Designing a nanobody against pyridoxamine 5'-phosphate oxidase

The target is pyridoxamine 5'-phosphate oxidase from Aquificota, possibly a single domain of it.

Target sequence: MLPKELFDLMRELSIFPAVLATVDAGGDMHQTFITWLYPIEQNLIRMALSSNSKSAQNMIQTQKASLFFFAPNTAIACYGSVRLVKERIESVKFPVNVFEMEVQKVENCLFPGGTVLGVVPFMHTGNLQKAAELDSLVLEALKG

Starting nanobody, numbered sequentially along the chain: EVQLVESGGGLVQAGGSLRLSCVASGIDIRYYQMAWYRQPPGNERDWVATIVFDVTLYADSVKGRFTVSRDNAKNTLYLQMNSLEPEDTATYYCWDYKRIIWGQGTLVTVSS

Co-folded model of the target and the binder:
Amino acid sequence: MLPKELFDLMRELSIFPAVLATVDAGGDMHQTFITWLYPIEQNLIRMALSSNSKSAQNMIQTQKASLFFFAPNTAIACYGSVRLVKERIESVKFPVNVFEMEVQKVENCLFPGGTVLGVVPFMHTGNLQKAAELDSLVLEALKG
Amino acid sequence: EVQLVESGGGLVQAGGSLRLSCVASGIDIRYYQMAWYRQPPGNERDWVATIVFDVTLYADSVKGRFTVSRDNAKNTLYLQMNSLEPEDTATYYCWDYKRIIWGQGTLVTVSS
């Protein structure tokens, strides 16, 4: 299960940067950066990404994923099974899939003698107001 | 209810300084992305600065002259404006990214 402090922080923030790792049917790995994440429960994480992305295709094919999180005093990998729960978000004008990961394993990746000082700072570089509106629509869809 | 209230605007001569405040109520601003925007007379709102945790970013036009900070105990966001120019004349707004909430603004006028 996600640590309680990380779970609470993820639910509090609108954007939570993470690394998503997936594999294709041939076993080839793919990693990408995502921000549209919402933990429904400590063992249940929803994520949204373009339906045309390699990550979405991999998760449909192999139903496996890993999410890596950085937060204060935290560097953890979550592994689990994924399923497609929405093929699109109706309030969003482009094709976005919603996947749900059931967390099966959590690994502490901090080594002795080091710590993480914070969440990766992230902001959009274009129209921030439009970006905030889009983030809000996606996060509402992840919650429901 | 969540509200943002700006203050500290006024008339200042070019080269002068002002410090704007944005007092938040109904939210704890400690962890949230907050921003300052400004709307020059007859123009659209322009991004000025953003703070996310302790990381700050600035528009090129204000970099080196303006500093954003916050006081978590007072739940207040600040914009310190130094070396003011007539082009800095605008209504200044604070903005909360998550809730998409604006304050009512505070007018800054920089005279030649």

All structures and binding outcomes here are computed predictions, not laboratory measurements.

Trial 1. The starting nanobody, our first reference, receives three mutations: Gln33 to Arg in CDR1, Leu57 to Thr in CDR2 and Lys98 to Leu in CDR3. Modelled in complex with the target, the variant is seemingly a stronger binder. Gln33 only grazes the target, whereas Arg33 hydrogen bonds to the backbone of target Ile15 and rests against Phe122. Thr57 meets target Met123, as the leucine does. Leu98 stays against target Ser14 but lacks the lysine's hydrogen bond to the Glu12 backbone. Elsewhere, binder Tyr31, Thr50 and Val52 gain contacts with target Leu13, Leu128 and Pro121, respectively. This trial alone cannot divide the credit, and all three mutations enter the new reference.

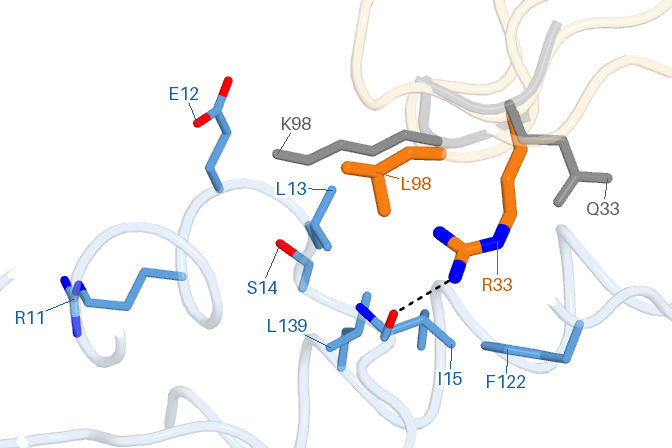
Lys98 to Leu and Gln33 to Arg near target Glu12, Ser14, Ile15 and Phe122, with old side chains in gray, new ones in orange and target residues in blue. The close-ups each come from a single predicted structure, whose polar contacts are dashed; some don't hold up in repeat predictions, and the text doesn't count them.

Trial 2. The mutations are Arg33 to Gln and Thr57 to Lys. The predicted change in binding is a large decrease. In the reference, Arg33 engages target Ile15 and Phe122, and Thr57 lies against Met123. The variant cannot be placed reliably on the target, so there are no new contacts to read. A long, charged lysine may suit the nonpolar methionine poorly, but the arginine is lost at the same time. The reference stands.

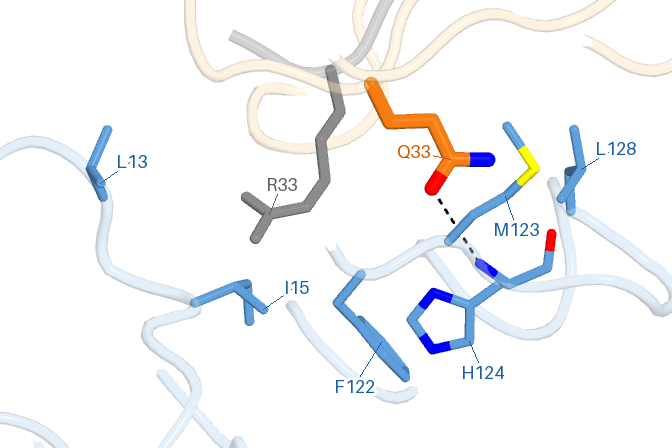
Arg33 to Gln, with target Ile15, Phe122 and Met123.

Trial 3. Two positions return to their starting residues, Arg33 to Gln and Leu98 to Lys. Predicted affinity improves over the reference. Position 33 gives up its bond to target Ile15, but now hydrogen bonds to the Phe122 backbone and, through its own backbone, to Ser14. Lys98 keeps the contact with target Ser14 and bonds to the backbone of Arg11 and Glu12. These residues end a helix, where exposed carbonyl oxygens generally welcome a positive hydrogen bond donor. The variant becomes the reference. It differs from the start only by Leu57 to Thr, so that mutation accounts for the net gain so far. Since Gln33 serves well here, Lys57 becomes the likelier culprit in trial 2, although pairing Gln33 with Leu98 could also matter.

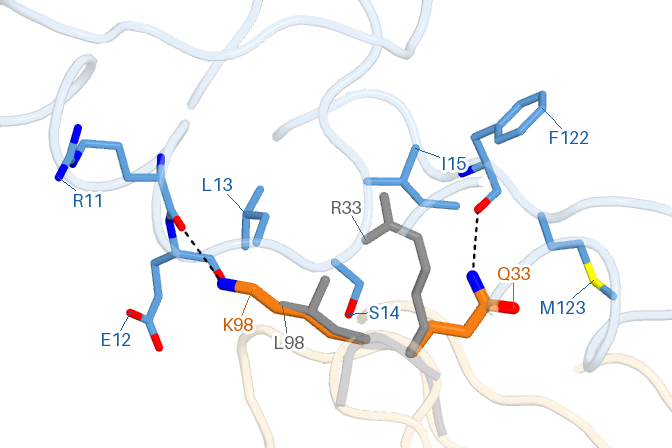
Leu98 to Lys and Arg33 to Gln, with target Arg11, Glu12, Ser14 and Phe122.

Trial 4. The single mutation is Ile100 to Val in CDR3. The modelled variant appears to be a much weaker binder. Ile100 lies against Ala132 and Glu133 on a target helix, and with valine no dependable complex emerges. Valine is only one carbon smaller, so the extra reach of isoleucine may matter, though the contacts hardly explain so large an effect.

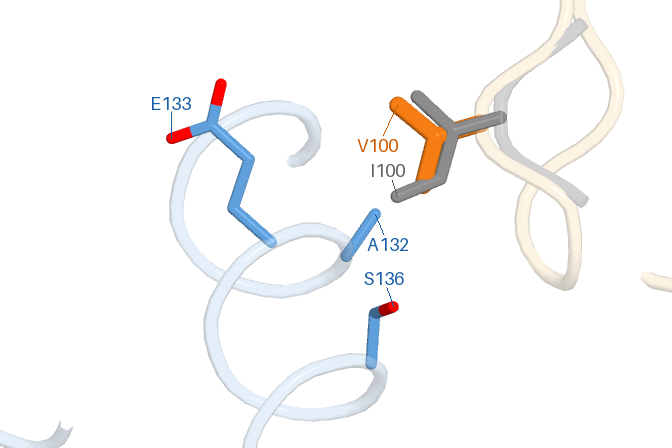
Ile100 to Val, with target Ala132, Glu133 and Ser136.

Trial 5. Three aromatic residues change: Tyr31 to His and Tyr32 to Phe in CDR1, and Trp95 to Phe in CDR3. Computed binding shows a large decrease. Tyr31 covers target Leu9, Glu12 and Leu13, while histidine merely brushes Leu13. Phe32 touches target Glu12 and Leu13 but has no hydroxyl to bond with the glutamate. Phe95 keeps target Leu128 and Gln129 but no longer reaches Ala132. Binder Gln33 also loses its hydrogen bonds, and new contacts from framework Tyr37 and Trp47 apparently do not compensate. Any of these losses could contribute.

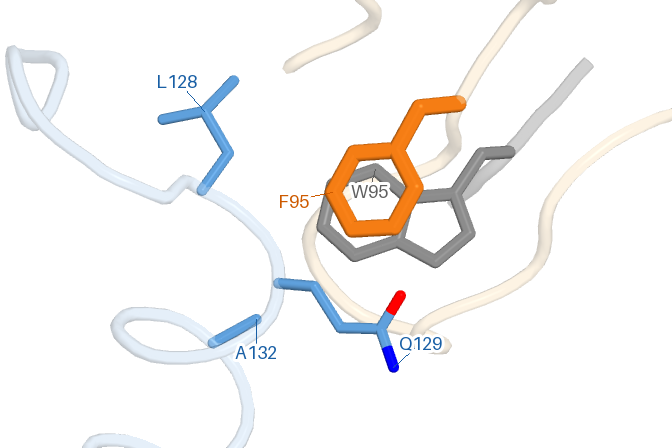
Trp95 to Phe, with target Leu128, Gln129 and Ala132.

Trial 6. Gln33 to Leu is combined with two CDR2 mutations, Thr50 to Ile and Phe53 to Tyr. Predicted affinity is diminished relative to the reference. Leu33 trades the hydrogen bonds to target Ser14 and Phe122 for a faint contact with Met123. Ile50 keeps target Met123 and adds Leu128. Tyr53 retains target Val119 but loses Leu13 and Pro121, and binder Tyr97 loses its bonds to His124 and the Ala131 backbone. The added packing at position 50 seems too little to offset the losses.

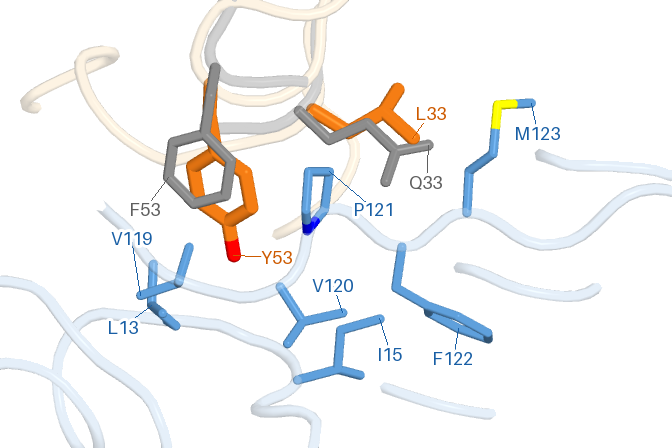
Phe53 to Tyr and Gln33 to Leu, with target Leu13, Val119, Pro121, Phe122 and Met123.

Trial 7. The mutations are Phe53 to Tyr and, in CDR3, Tyr97 to Trp. In the model, this variant looks a far weaker binder. The reference's Tyr97 nestles among target Ile15, His124, Ala131, Ala132 and Asp135, hydrogen bonding to His124, Asp135 and the backbone of both alanines. The variant has no trustworthy placement. Tryptophan is bulkier and lacks the hydroxyl, so it plausibly disrupts this network, although Tyr53 may share the blame.

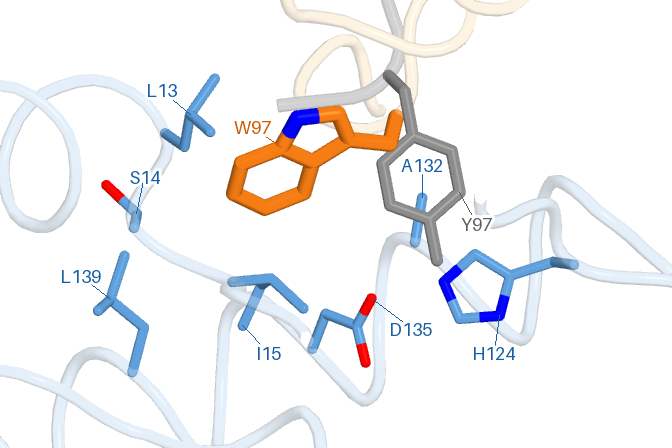
Tyr97 to Trp, with target Ile15, His124, Ala132 and Asp135.

Trial 8. CDR1 receives Tyr31 to Asn and Tyr32 to Ser. The predicted change in binding is essentially none. Asn31 loses target Leu13, but keeps Leu9 and Glu12 and adds a hydrogen bond to the glutamate. Ser32 loses the tyrosine's bond to Glu12 and makes no lasting contact. The new bond may stand in for the old one, which would explain why both rings can go. Neither mutation is carried forward.

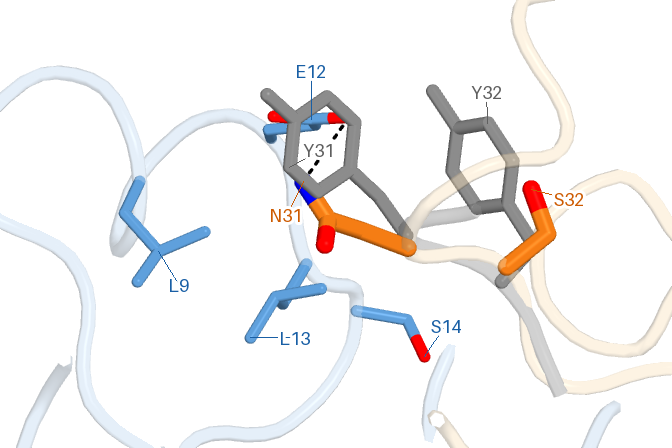
Tyr31 to Asn and Tyr32 to Ser, with target Leu9, Glu12, Leu13 and Ser14.

Trial 9. The mutations are Phe53 to Tyr, Trp95 to Leu and Ile100 to Arg. Expected affinity falls far below that of the reference. The nanobody shifts on the target. Arg100 forms a salt bridge with target Asp135 and a hydrogen bond to His124, both partners of binder Tyr97 in the reference. Leu95 keeps only a glancing contact with target Leu128, Tyr53 moves to Leu117 and Gly118, and binder Tyr31 loses Leu9, Glu12 and Leu13. An attractive new salt bridge can thus accompany a poorer interface overall.

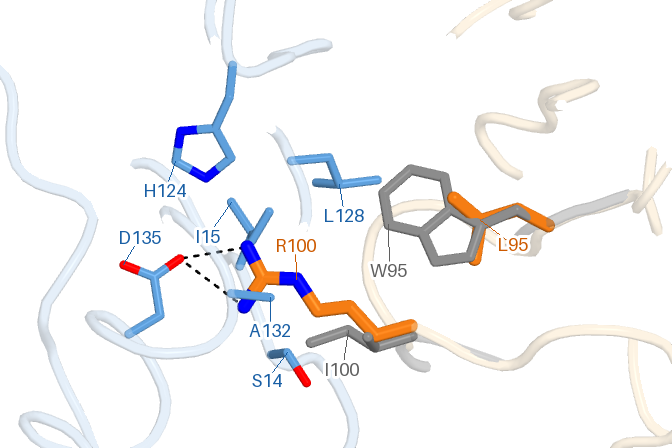
Ile100 to Arg and Trp95 to Leu, with the old binder laid onto the new pose near target His124, Leu128, Ala132 and Asp135.

Trial 10. Phe53 to Arg is tried alone. Modelled with the target, the variant is seemingly a much weaker binder. Phe53 rests on a nonpolar patch formed by target Leu13, Val119 and Pro121, and the arginine variant finds no convincing binding mode. The likely reason is that these side chains offer nothing to repay a charged group for leaving water.

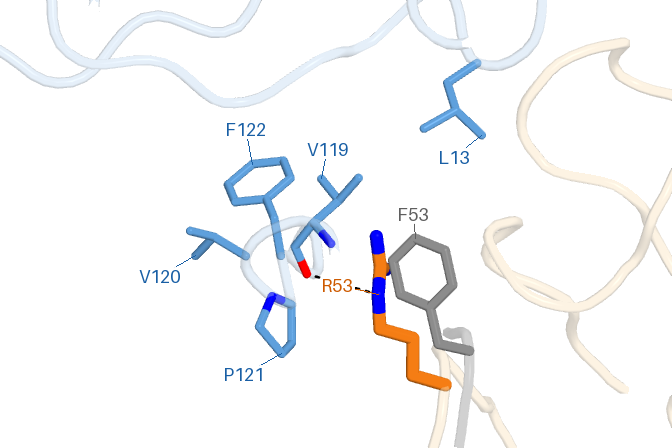
Phe53 to Arg, with target Leu13, Val119 and Pro121.

Trial 11. The mutations are Tyr31 to Leu, Gln33 to Trp and Lys98 to Trp. Computed binding decreases sharply. The modelled complex is too uncertain to yield contacts. In the reference, Tyr31 lies over target Leu9, Glu12 and Leu13, while Gln33 and Lys98 bond to the target's backbone. Bulky indoles probably fit those two polar sites poorly, but the three mutations cannot be separated.

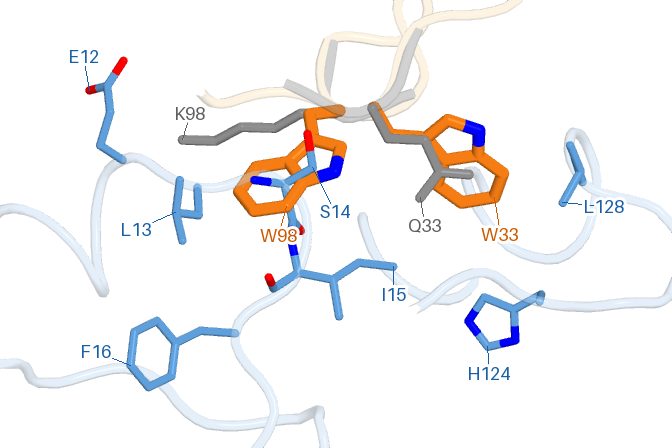
Lys98 to Trp and Gln33 to Trp, with the variant laid onto the reference pose near target Glu12, Ser14, Ile15 and His124.

Trial 12. The single mutation is Phe53 to Val. Predicted affinity is lower than that of the reference. Valine scarcely reaches target Val119 and loses Leu13 and Pro121, and binder Gln33 loses its bond to the Phe122 backbone. The penalty is milder than with arginine, which suggests that nonpolar character helps but that spanning the patch also takes size.

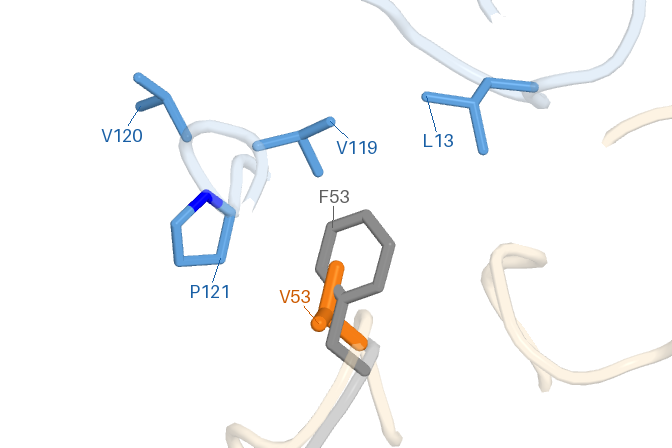
Phe53 to Val, with target Leu13, Val119, Val120 and Pro121.

Trial 13. Val52 to Trp in CDR2 is paired with Tyr97 to Phe. As modelled, the variant seems a far weaker binder. It does not settle into a reliable position on the target. Phenylalanine keeps the ring at position 97 but has no hydroxyl to offer target His124 and Asp135, while tryptophan may crowd target Pro121, which Val52 touches. Either could explain the result.

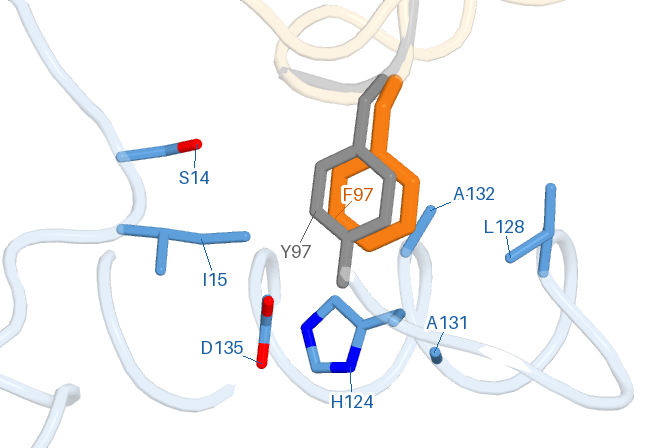
Tyr97 to Phe, with target His124, Ala131, Ala132 and Asp135.

Trial 14. The single mutation is Tyr32 to Gln. The predicted change in binding is an increase. Tyrosine leans on target Glu12 and hydrogen bonds to it. Glutamine keeps a bond to that side chain and adds others to the Glu12 backbone and to Ser14. Its flexible amide can both donate and accept hydrogen bonds, which probably suits this polar turn from helix into loop, where the serine of trial 8 seems too short to reach. Gln32 joins the reference.

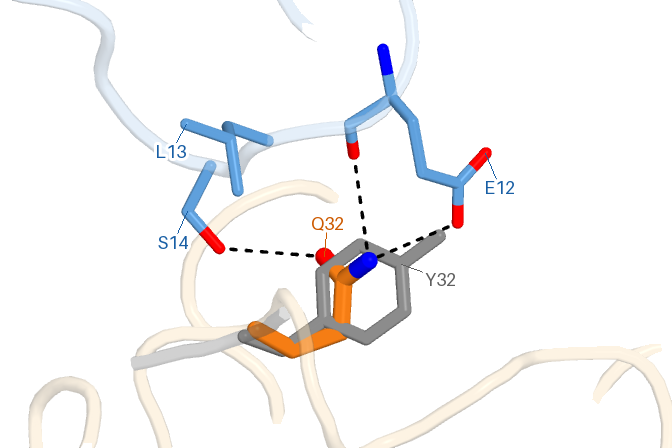
Tyr32 to Gln, with target Glu12, Leu13 and Ser14.

Trial 15. The mutations are Trp95 to Ser and Ile100 to Val. Predicted affinity is greatly diminished against the reference. Together, Trp95 and Ile100 cover Leu128, Gln129, Ala132 and Glu133 along a target helix, and the smaller pair gives no credible complex. Lost packing is a reasonable explanation, but Val100 is already costly alone, so the effect of Ser95 remains unknown.

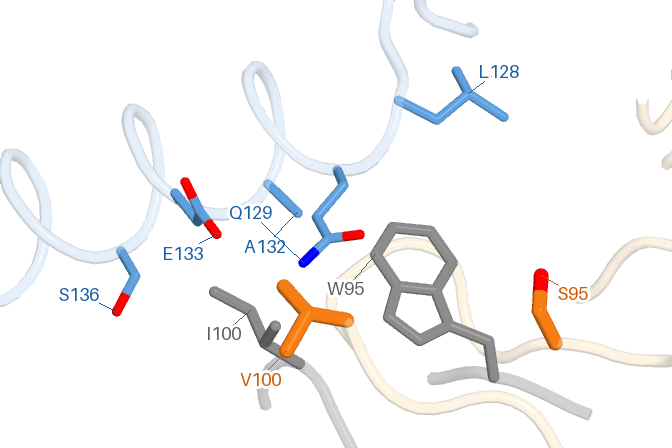
Ile100 to Val and Trp95 to Ser, with target Leu128, Gln129, Ala132 and Glu133.

The best design is that of trial 14. It differs from the start by Tyr32 to Gln and Leu57 to Thr, has a confidently modelled interface, and is predicted to bind far better.

Final sequence: EVQLVESGGGLVQAGGSLRLSCVASGIDIRYQQMAWYRQPPGNERDWVATIVFDVTTYADSVKGRFTVSRDNAKNTLYLQMNSLEPEDTATYYCWDYKRIIWGQGTLVTVSS

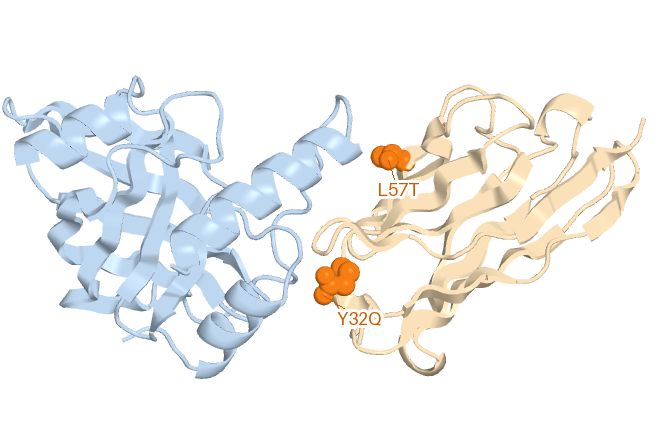
The whole final complex, with the target in pale blue, the binder in pale orange and the changed side chains, Gln32 and Thr57, as orange spheres.

Along target Arg11 to Ser14, the predictions favor flexible polar side chains that can reach the backbone, namely binder Gln32 and Lys98, with Gln33 bridging to Phe122. Position 31 appears more tolerant, since asparagine serves when paired with Ser32. On the nonpolar patch of target Leu13, Val119 and Pro121, they favor phenylalanine at binder position 53, and beside target Met123 they prefer threonine to leucine at position 57. Against the target helix from Leu128 to Asp135, the favored design packs with Trp95 and Ile100 and uses Tyr97 to hydrogen bond to His124 and Asp135.

The clearest changes to avoid, according to the predictions, are arginine or valine at binder position 53 and valine at 100. Tyrosine at 53, lysine at 57, smaller residues at 95, other aromatics at 97 and tryptophan at 33, 52 or 98 also look unfavorable, though each is seen only alongside other mutations.